Side-chain changes in a nanobody designed against an arsenate reductase

A glutamate on a helix of the target, a Xanthomonadales bacterium arsenate reductase, lay at the centre of the site studied here, ringed by arginine, tyrosine and leucine side chains from the designed nanobody. All structures and outcomes described below were computed, and none was measured.

Target sequence: MLTVYGIKQCDTCRKALKWLEAQGIDHRFHDFRVDGLSADLLQNWLGSPYAGKVVNRRSTTWRQLSDEQRQLEGAELVELLLERPTLIKRPVFTRDEIVAIGFKPAELAEL

Starting nanobody: DVQLQASGGGSVQAGGSLRLSCVASQNISDFQYMGWYRQVPGSQRERVALIVNADIAYAGSVEGRFTISRDNAKNSIYLQMNNLKPEDSAVYYCRAFLGIAYWGQGTQVTVSS

Modelled complex:
């Protein structure tokens, strides 16, 4: 079962969901703001091979961070992501573990 | 609603110790994180210590001197402050996060030389 994490109002998440439906790919959506965002999930993602891709360094929210905030790791980074989930690159695609981050149809077609 | 009650502040000479307590109105296992923050007048609040599940982080200025801990049975977190310095003088606040941040009332810590 493919799980798509993101924010429902995000254009990229909407495009990803439409694409998955058009491909007939069975999936469910988890909205950070409606369904919640757990410290456990973020710790798992930050401990995975995808750790370097979890934070969206191109976001407006990222540009508003101080130099100290941009260098946070571990528990301090989890705290920041929970408070500002728009820092999280989305959508995040999982099958138990992350299989892709960001909507790139060519990569998703290989799943 | 979530209520946090911080206590244990006071006056102490440099080199002394204090233990702060923060009691939550609900099970602290419900929170995504909890922590201690401090504020000197005219400055923004700074993080002192943070617990996220099994992970703990400290501000560099307090590392090795302060210890955060929790007691789920008492719905409490603590901050053991050893080898206190005048620069540790501040109002200390506890914080808990569950979708939004909740702050306790401050407790004053004053360290004299």
């Amino acid at each position: 079962m493919l799980t798509v994490y993101g924010i429902k109002q995000c254009d990229t998440c909407r495009k990803a969901l439409k694409w998955l439906e058009a491909q007939g790919i069975d999936h469910r959506f988890h909205d950070f703001r409606v369904d919640g965002l757990s410290a456990d999930l973020l710790q798992n993602w930050l401990g995975s091979p995808y750790a370097g891709k979890v934070v969206n360094r191109r976001s407006t929210t990222w540009r508003q961070l101080s130099d100290e905030q941009r260098q946070l790791e571990g528990a301090e980074l989890v705290e920041l992501l929970l408070e500002r989930p728009t820092l999280i690159k989305r959508p995040v695609f999982t099958r138990d573990e992350i299989v892709a981050i960001g909507f790139k149809p060519a990569e998703l077609a290989e799943l | 609603d979530v209520q946090l009650q911080a206590s244990g502040g006071g006056s102490v000479q440099a080199g002394g110790s204090l233990r702060l307590s923060c009691v939550a109105s609900q099970n602290i296992s419900d929170f995504q994180y909890m922590g201690w923050y401090r504020q000197v007048p005219g400055s923004q609040r700074e993080r002192v210590a943070l617990i996220v599940n099994a992970d703990i982080a400290y501000a560099g200025s307090v590392e090795g001197r302060f210890t955060i801990s929790r007691d789920n049975a008492k719905n409490s977190i603590y901050l053991q402050m050893n080898n206190l310095k005048p620069e540790d003088s501040a109002v200390y606040y506890c914080r808990a996060f569950l979708g939004i941040a909740y702050w306790g009332q401050g407790t004053q810590v004053t360290v004299s030389s």

With residues numbered sequentially along each chain, rather than by an antibody scheme, that glutamate was the target's Glu79. It shared an acidic face with Glu76 and Glu83, alongside the nonpolar Ala75, Val78 and Leu82. In the starting model, the binder's Arg47 formed salt bridges with Glu76 and Glu79, its Arg95 did so with Glu79 and Glu83, and its Tyr37 hydrogen-bonded to Glu79. The binder's CDR2 loop reached a neighbouring helix bearing the target's Asp40 and Gln43. Each step made one change to the template, meaning the best design up to that point, and was judged against it.

1. As I read it, leucine in place of Asp55, in the binder's CDR2, was a predicted loss for binding. The aspartate had hydrogen-bonded to the target's Gln43, whereas the leucine rested against Gln43 and Ala75. A bulky, nonpolar side chain may have been a poor neighbour for the glutamine's polar amide. The template kept Asp55.

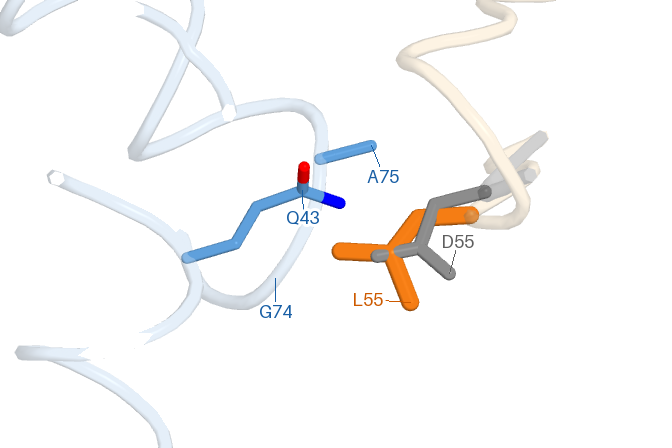
Leucine (orange) in place of Asp55 (gray), with the target's Gln43, Gly74 and Ala75 in blue. Only one of the repeated predictions is pictured each time, with dashes for its possible hydrogen bonds; the text goes by what most predictions agree on, which may be fewer bonds.

2. Incorporating threonine in place of Val52, also in CDR2, was predicted to reduce affinity sharply. The valine had lain against the target's Ala75 and Val78 while its backbone hydrogen-bonded to Gln43, but the variant could not be placed reliably on the target. Threonine has nearly the shape of valine, with a hydroxyl replacing a methyl, so the likely problem was a polar group in a nonpolar contact. The change was discarded.

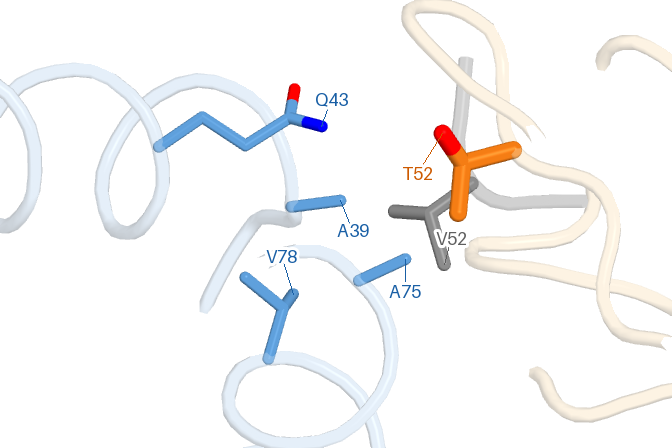
Threonine in place of Val52, laid onto the template's pose, near the target's Gln43, Ala75 and Val78.

3. The main point about histidine in place of Val52 was that it greatly weakened the modelled interaction with the target. Again no dependable complex emerged. The imidazole ring is both larger and more polar than valine, and presumably could not reproduce its fit against the target's Ala75 and Val78. Valine was retained.

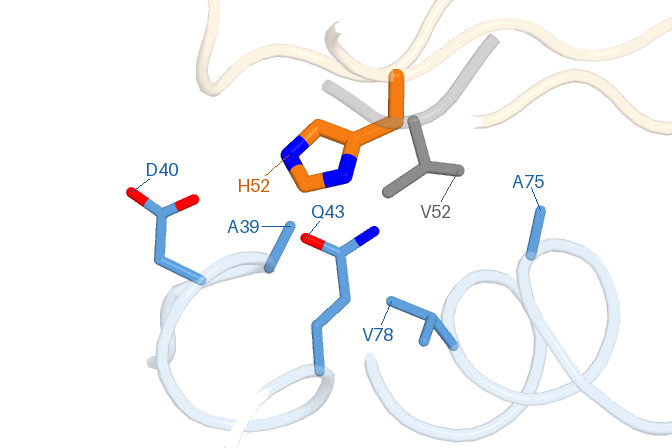
Histidine in place of Val52, overlaid on the template's pose, near the target's Gln43, Ala75 and Val78.

4. Against the target, the variant with valine in place of Ile28 performed on par with the template in the predictions. Neither residue at this CDR1 position made lasting contact with the target, so shortening the side chain by a carbon probably had little to disturb. The template kept its isoleucine.

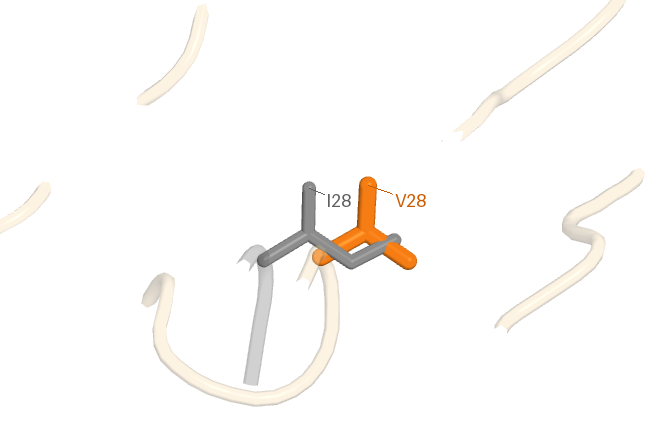
Valine in place of Ile28, with no target residue near enough to be drawn.

5. With threonine in place of Phe97, in CDR3, predicted binding suffered badly. The phenyl ring had rested on the target's Leu82 and Glu83, and without it the model found no convincing arrangement of the two proteins. A short, branched side chain probably lacked the reach to cover that part of the helix. The change was not adopted.

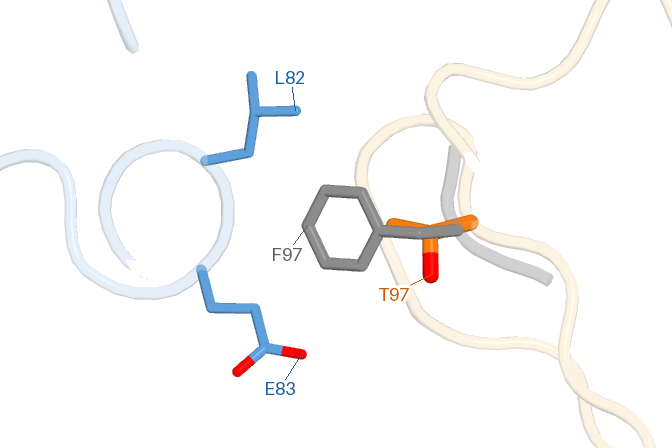
Threonine in place of Phe97, beside the target's Leu82 and Glu83.

6. To my mind, arginine in place of Phe97 was a gain for predicted binding. Like the phenylalanine, it lay along the target's Leu82 and Glu83, but it added a salt bridge to Glu83 and a hydrogen bond to the backbone of Leu82. Arginine has a long aliphatic stem ending in a positive charge, which plausibly suited a spot where a leucine adjoins a glutamate. This variant became the template.

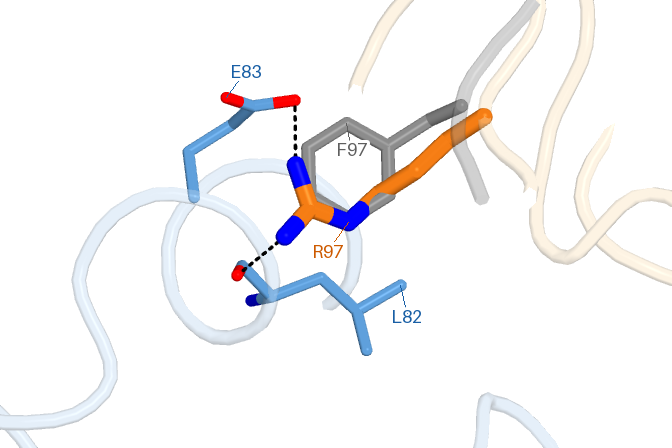
Arginine in place of Phe97, beside the target's Leu82 and Glu83.

7. Incorporating asparagine in place of Tyr33, in CDR1, was expected to lower affinity severely. In the template, the tyrosine spread across the target's Glu79, Leu82 and Glu83 and hydrogen-bonded to Glu83; the variant had no well-defined position on the target. Asparagine can also form hydrogen bonds, but it likely offered neither the reach nor the broad surface of the phenol ring. Tyr33 stayed.

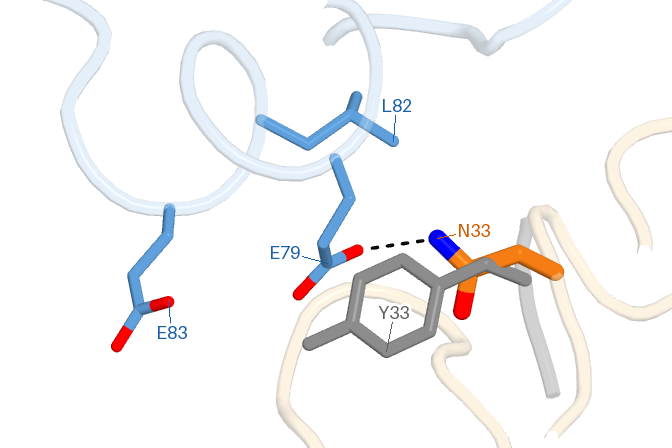
Asparagine in place of Tyr33, with the target's Glu79, Leu82 and Glu83.

8. The thing to note about tyrosine in place of Asp55 was that it markedly weakened the predicted interaction. The aspartate's hydrogen bond to the target's Gln43 gave way to no identifiable contact, because the complex itself became uncertain. Taken with the leucine of step 1, this suggested limited room beside Gln43 and Ala75, with the larger side chain costing more. The template was unchanged.

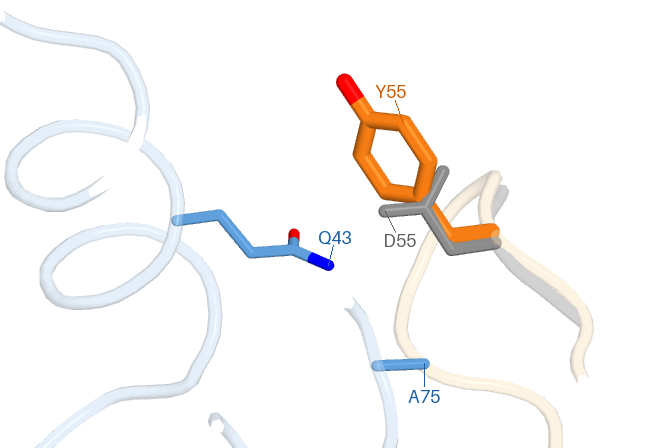
Tyrosine in place of Asp55, next to the target's Gln43 and Ala75.

9. The variant with arginine in place of Tyr33 performed far worse than the template in the modelling, and could not be positioned with any certainty. A positive charge might have seemed a natural partner for the target's Glu79 and Glu83. The result implied instead that charge could not replace the flat ring lying across those residues and Leu82, perhaps because the binder's Arg95 already paired with both glutamates. The tyrosine was kept.

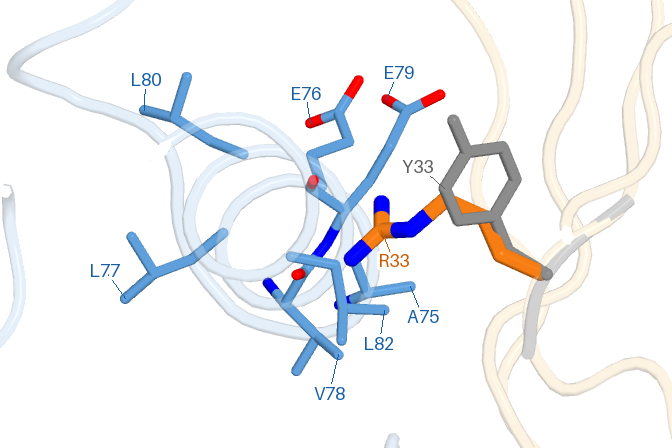
Arginine in place of Tyr33, laid onto the template's pose, near target residues including Val78, Glu79 and Leu82.

10. As for serine in place of Asp55, predicted binding was essentially unaffected. The serine only grazed the target's Gln43 and Ala75, so the aspartate's hydrogen bond to Gln43 was evidently dispensable. The losses with leucine and tyrosine were therefore more probably due to their bulk or nonpolar character than to that missing bond. With nothing gained, Asp55 remained.

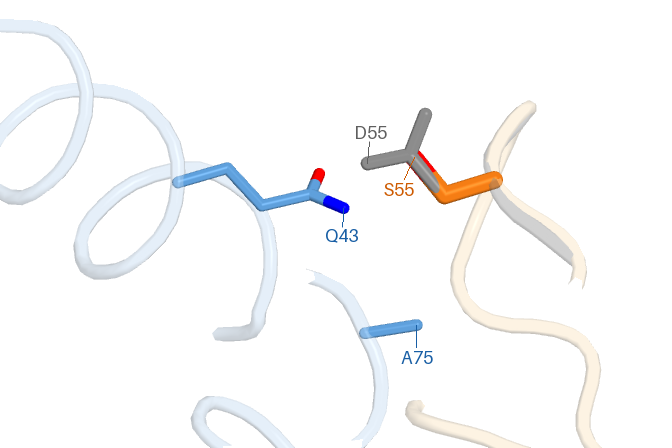
Serine in place of Asp55, next to the target's Gln43 and Ala75.

11. In my view, arginine in place of Asn53, in CDR2, was a loss for modelled binding. The asparagine had hydrogen-bonded to the target's Asp40 and Gln43, and had also leaned on Gln43. The arginine lay against Ala39, Asp40 and Gln43 and formed a salt bridge with Asp40, but gave up the hydrogen bond to Gln43. A compact amide that served both polar partners was apparently worth more than the new ion pair, and Asn53 was retained.

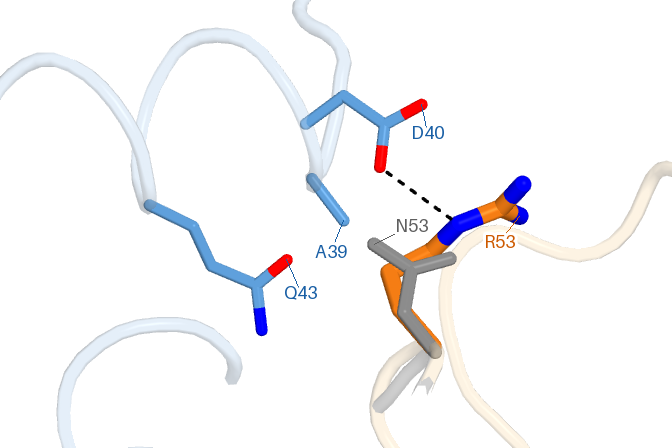
Arginine in place of Asn53, with the target's Ala39, Asp40 and Gln43.

12. Incorporating tyrosine in place of Arg97 was predicted to reduce affinity. The tyrosine preserved the contact with the target's Leu82 and Glu83, and even the hydrogen bond to the Leu82 backbone, but it could not form the salt bridge with Glu83. The binder's Tyr33 also ceased to rest on Glu83. The comparison pointed to charge as a likely source of arginine's advantage over the aromatic residues here. Arg97 stayed in the template.

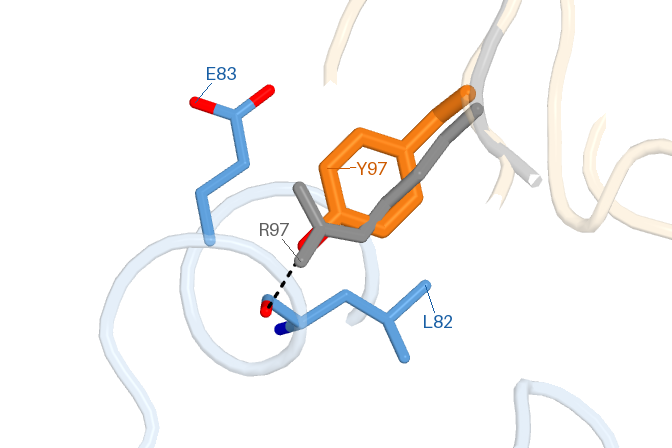
Tyrosine in place of Arg97, beside the target's Leu82 and Glu83.

13. What mattered about proline in place of Asn53 was that it greatly weakened the computed interaction. Proline touched the target's Ala39 and Asp40 but made none of the asparagine's hydrogen bonds, and the disturbance spread along CDR2. The binder's Val52 lost its backbone hydrogen bond to Gln43 and its contact with Val78, while Asp55 left Gln43 to lie against Ala75 and hydrogen-bond to its backbone. Proline's constrained ring probably reshaped the loop, drawing it away from Gln43. The change was rejected.

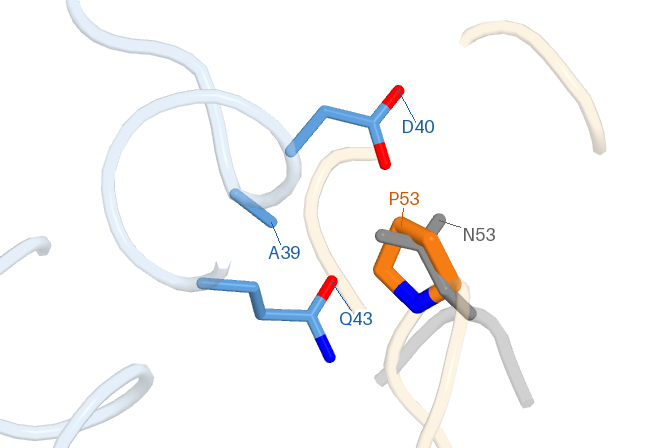
Proline in place of Asn53, with the target's Ala39, Asp40 and Gln43.

14. Against the target, the variant with arginine in place of Gly99, in CDR3, was predicted to perform better than the template. The glycine had made no consistent contact, whereas the arginine hydrogen-bonded to the backbone of the target's Val34. Meanwhile the binder's Gln32 exchanged its hydrogen bond to the Leu37 backbone for one to the Ala39 backbone, and settled against Ser38. The long side chain seemed to extend the interface, although its own bond could not be separated from the shift of Gln32 as the cause of the gain. This variant became the template, now carrying both Arg97 and Arg99.

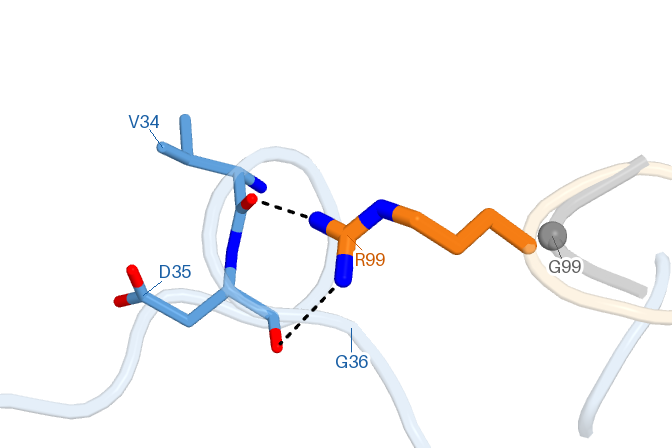
Arginine in place of Gly99, with the target's Val34, Asp35 and Gly36.

15. In the case of valine in place of Ile100, modelled binding was about the same. Although this CDR3 position adjoined the binder's Arg99, neither isoleucine nor valine engaged the target in any sustained way, which probably explains why so conservative a change made no clear difference. Ile100 was kept.

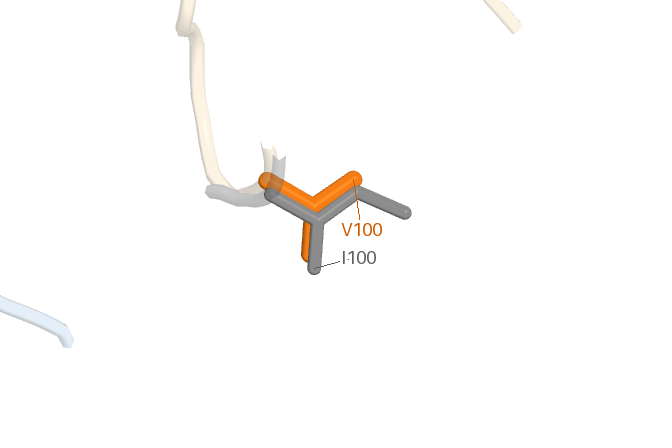
Valine in place of Ile100, with no target residue close enough to appear.

16. As I saw it, tryptophan in place of Leu50, in CDR2, was a heavy loss for predicted binding. The leucine had nestled against the target's Ala75, Glu76 and Glu79, in the middle of the interface, and the variant yielded no trustworthy model of the complex. The rigid indole was most likely too large for that space and may have disturbed the surrounding salt bridges. Leu50 remained.

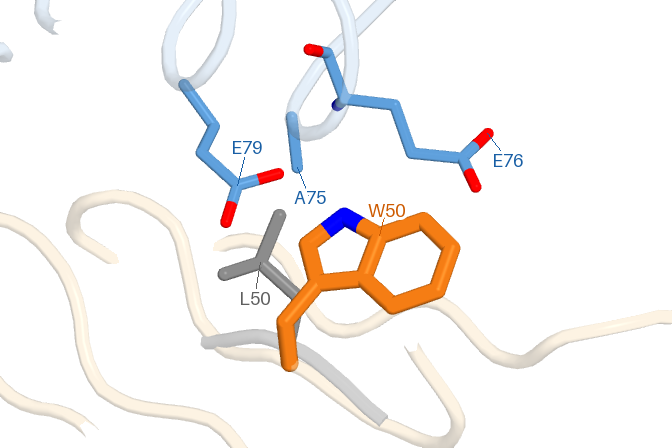
Tryptophan in place of Leu50, overlaid on the template's pose, near the target's Ala75, Glu76 and Glu79.

17. Incorporating asparagine in place of Tyr33, this time in the template bearing Arg99, was again predicted to reduce affinity steeply. As in step 7, the binder had no settled position once the ring was removed from the target's Glu79, Leu82 and Glu83. The added contact with Val34 apparently could not compensate, and the change was dropped.

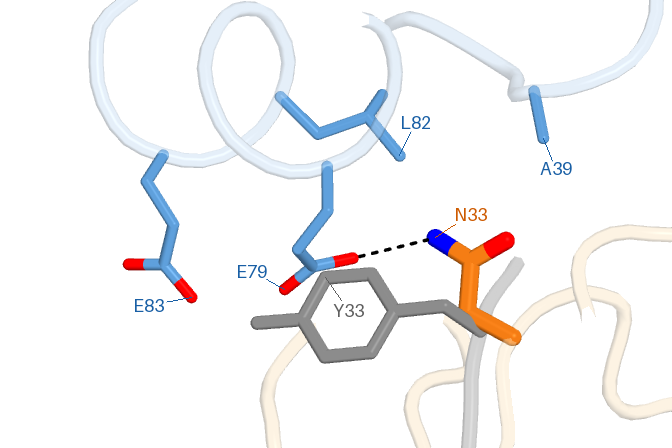
Asparagine in place of Tyr33, with the target's Ala39, Glu79, Leu82 and Glu83.

18. The point about arginine in place of Tyr33, retried on the same template, was that it too severely weakened the predicted interaction. No credible complex was obtained, as in step 9. Neither a small amide nor a long cation had stood in for the tyrosine, which suggested that its ring and its hydrogen bond to the target's Glu83 together were hard to replace. The template kept Tyr33.

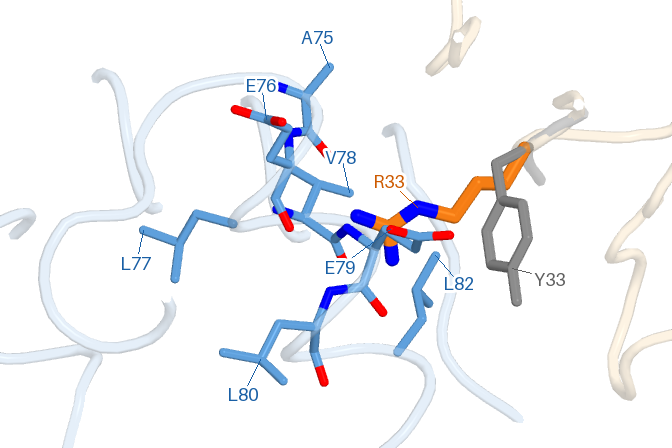
Arginine in place of Tyr33, laid onto the template's pose, near target residues including Val78, Glu79 and Leu82.

The best design overall was that of step 14, with arginine in place of both Phe97 and Gly99. Its interface was modelled with confidence, and its predicted binding was far better than that of the starting nanobody.

Final nanobody: DVQLQASGGGSVQAGGSLRLSCVASQNISDFQYMGWYRQVPGSQRERVALIVNADIAYAGSVEGRFTISRDNAKNSIYLQMNNLKPEDSAVYYCRARLRIAYWGQGTQVTVSS

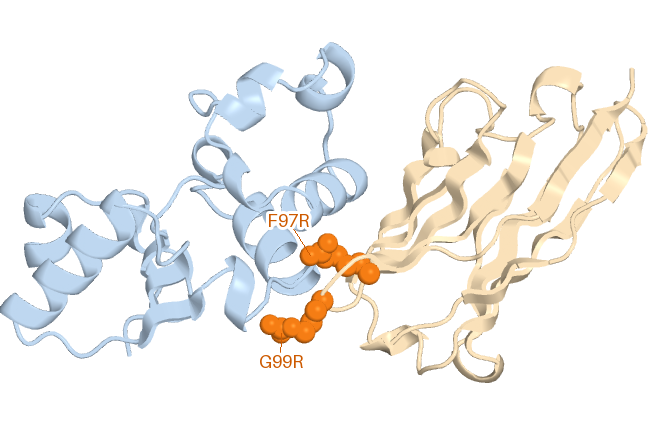
The final complex, with the target in pale blue, the binder in pale orange and the changed side chains, Arg97 and Arg99, as orange spheres.

Taken together, the predictions favoured a binder that met the target's acidic helix with a closely fitted core surrounded by positive charge. The core consisted of the binder's Tyr33, a hydrogen-bonding aromatic ring across Glu79, Leu82 and Glu83; Leu50, a medium aliphatic side chain against Ala75, Glu76 and Glu79; and Val52, a small nonpolar one against Ala75 and Val78. The binder's Tyr37, Arg47 and Arg95 supplied polar partners for the glutamates, although their importance was never tested. In CDR3, the predictions preferred arginine at position 97, where it could cover the target's Leu82 and pair with Glu83, and at position 99, where it could reach the Val34 backbone. Near the target's Gln43 they favoured compact polar residues, namely asparagine at binder position 53 and either aspartate or serine at 55.

The predictions argued against replacing the ring at binder position 33, adding bulk at 50 or 55, introducing polarity at 52, placing proline at 53, or using a short side chain at 97, while conservative changes at 28 and 100, away from the target, offered nothing. Nor did the acidity of the site make arginine welcome everywhere: it was favoured where it preserved existing packing or reached unused surface, and disfavoured where it displaced the well-fitted Tyr33 or Asn53.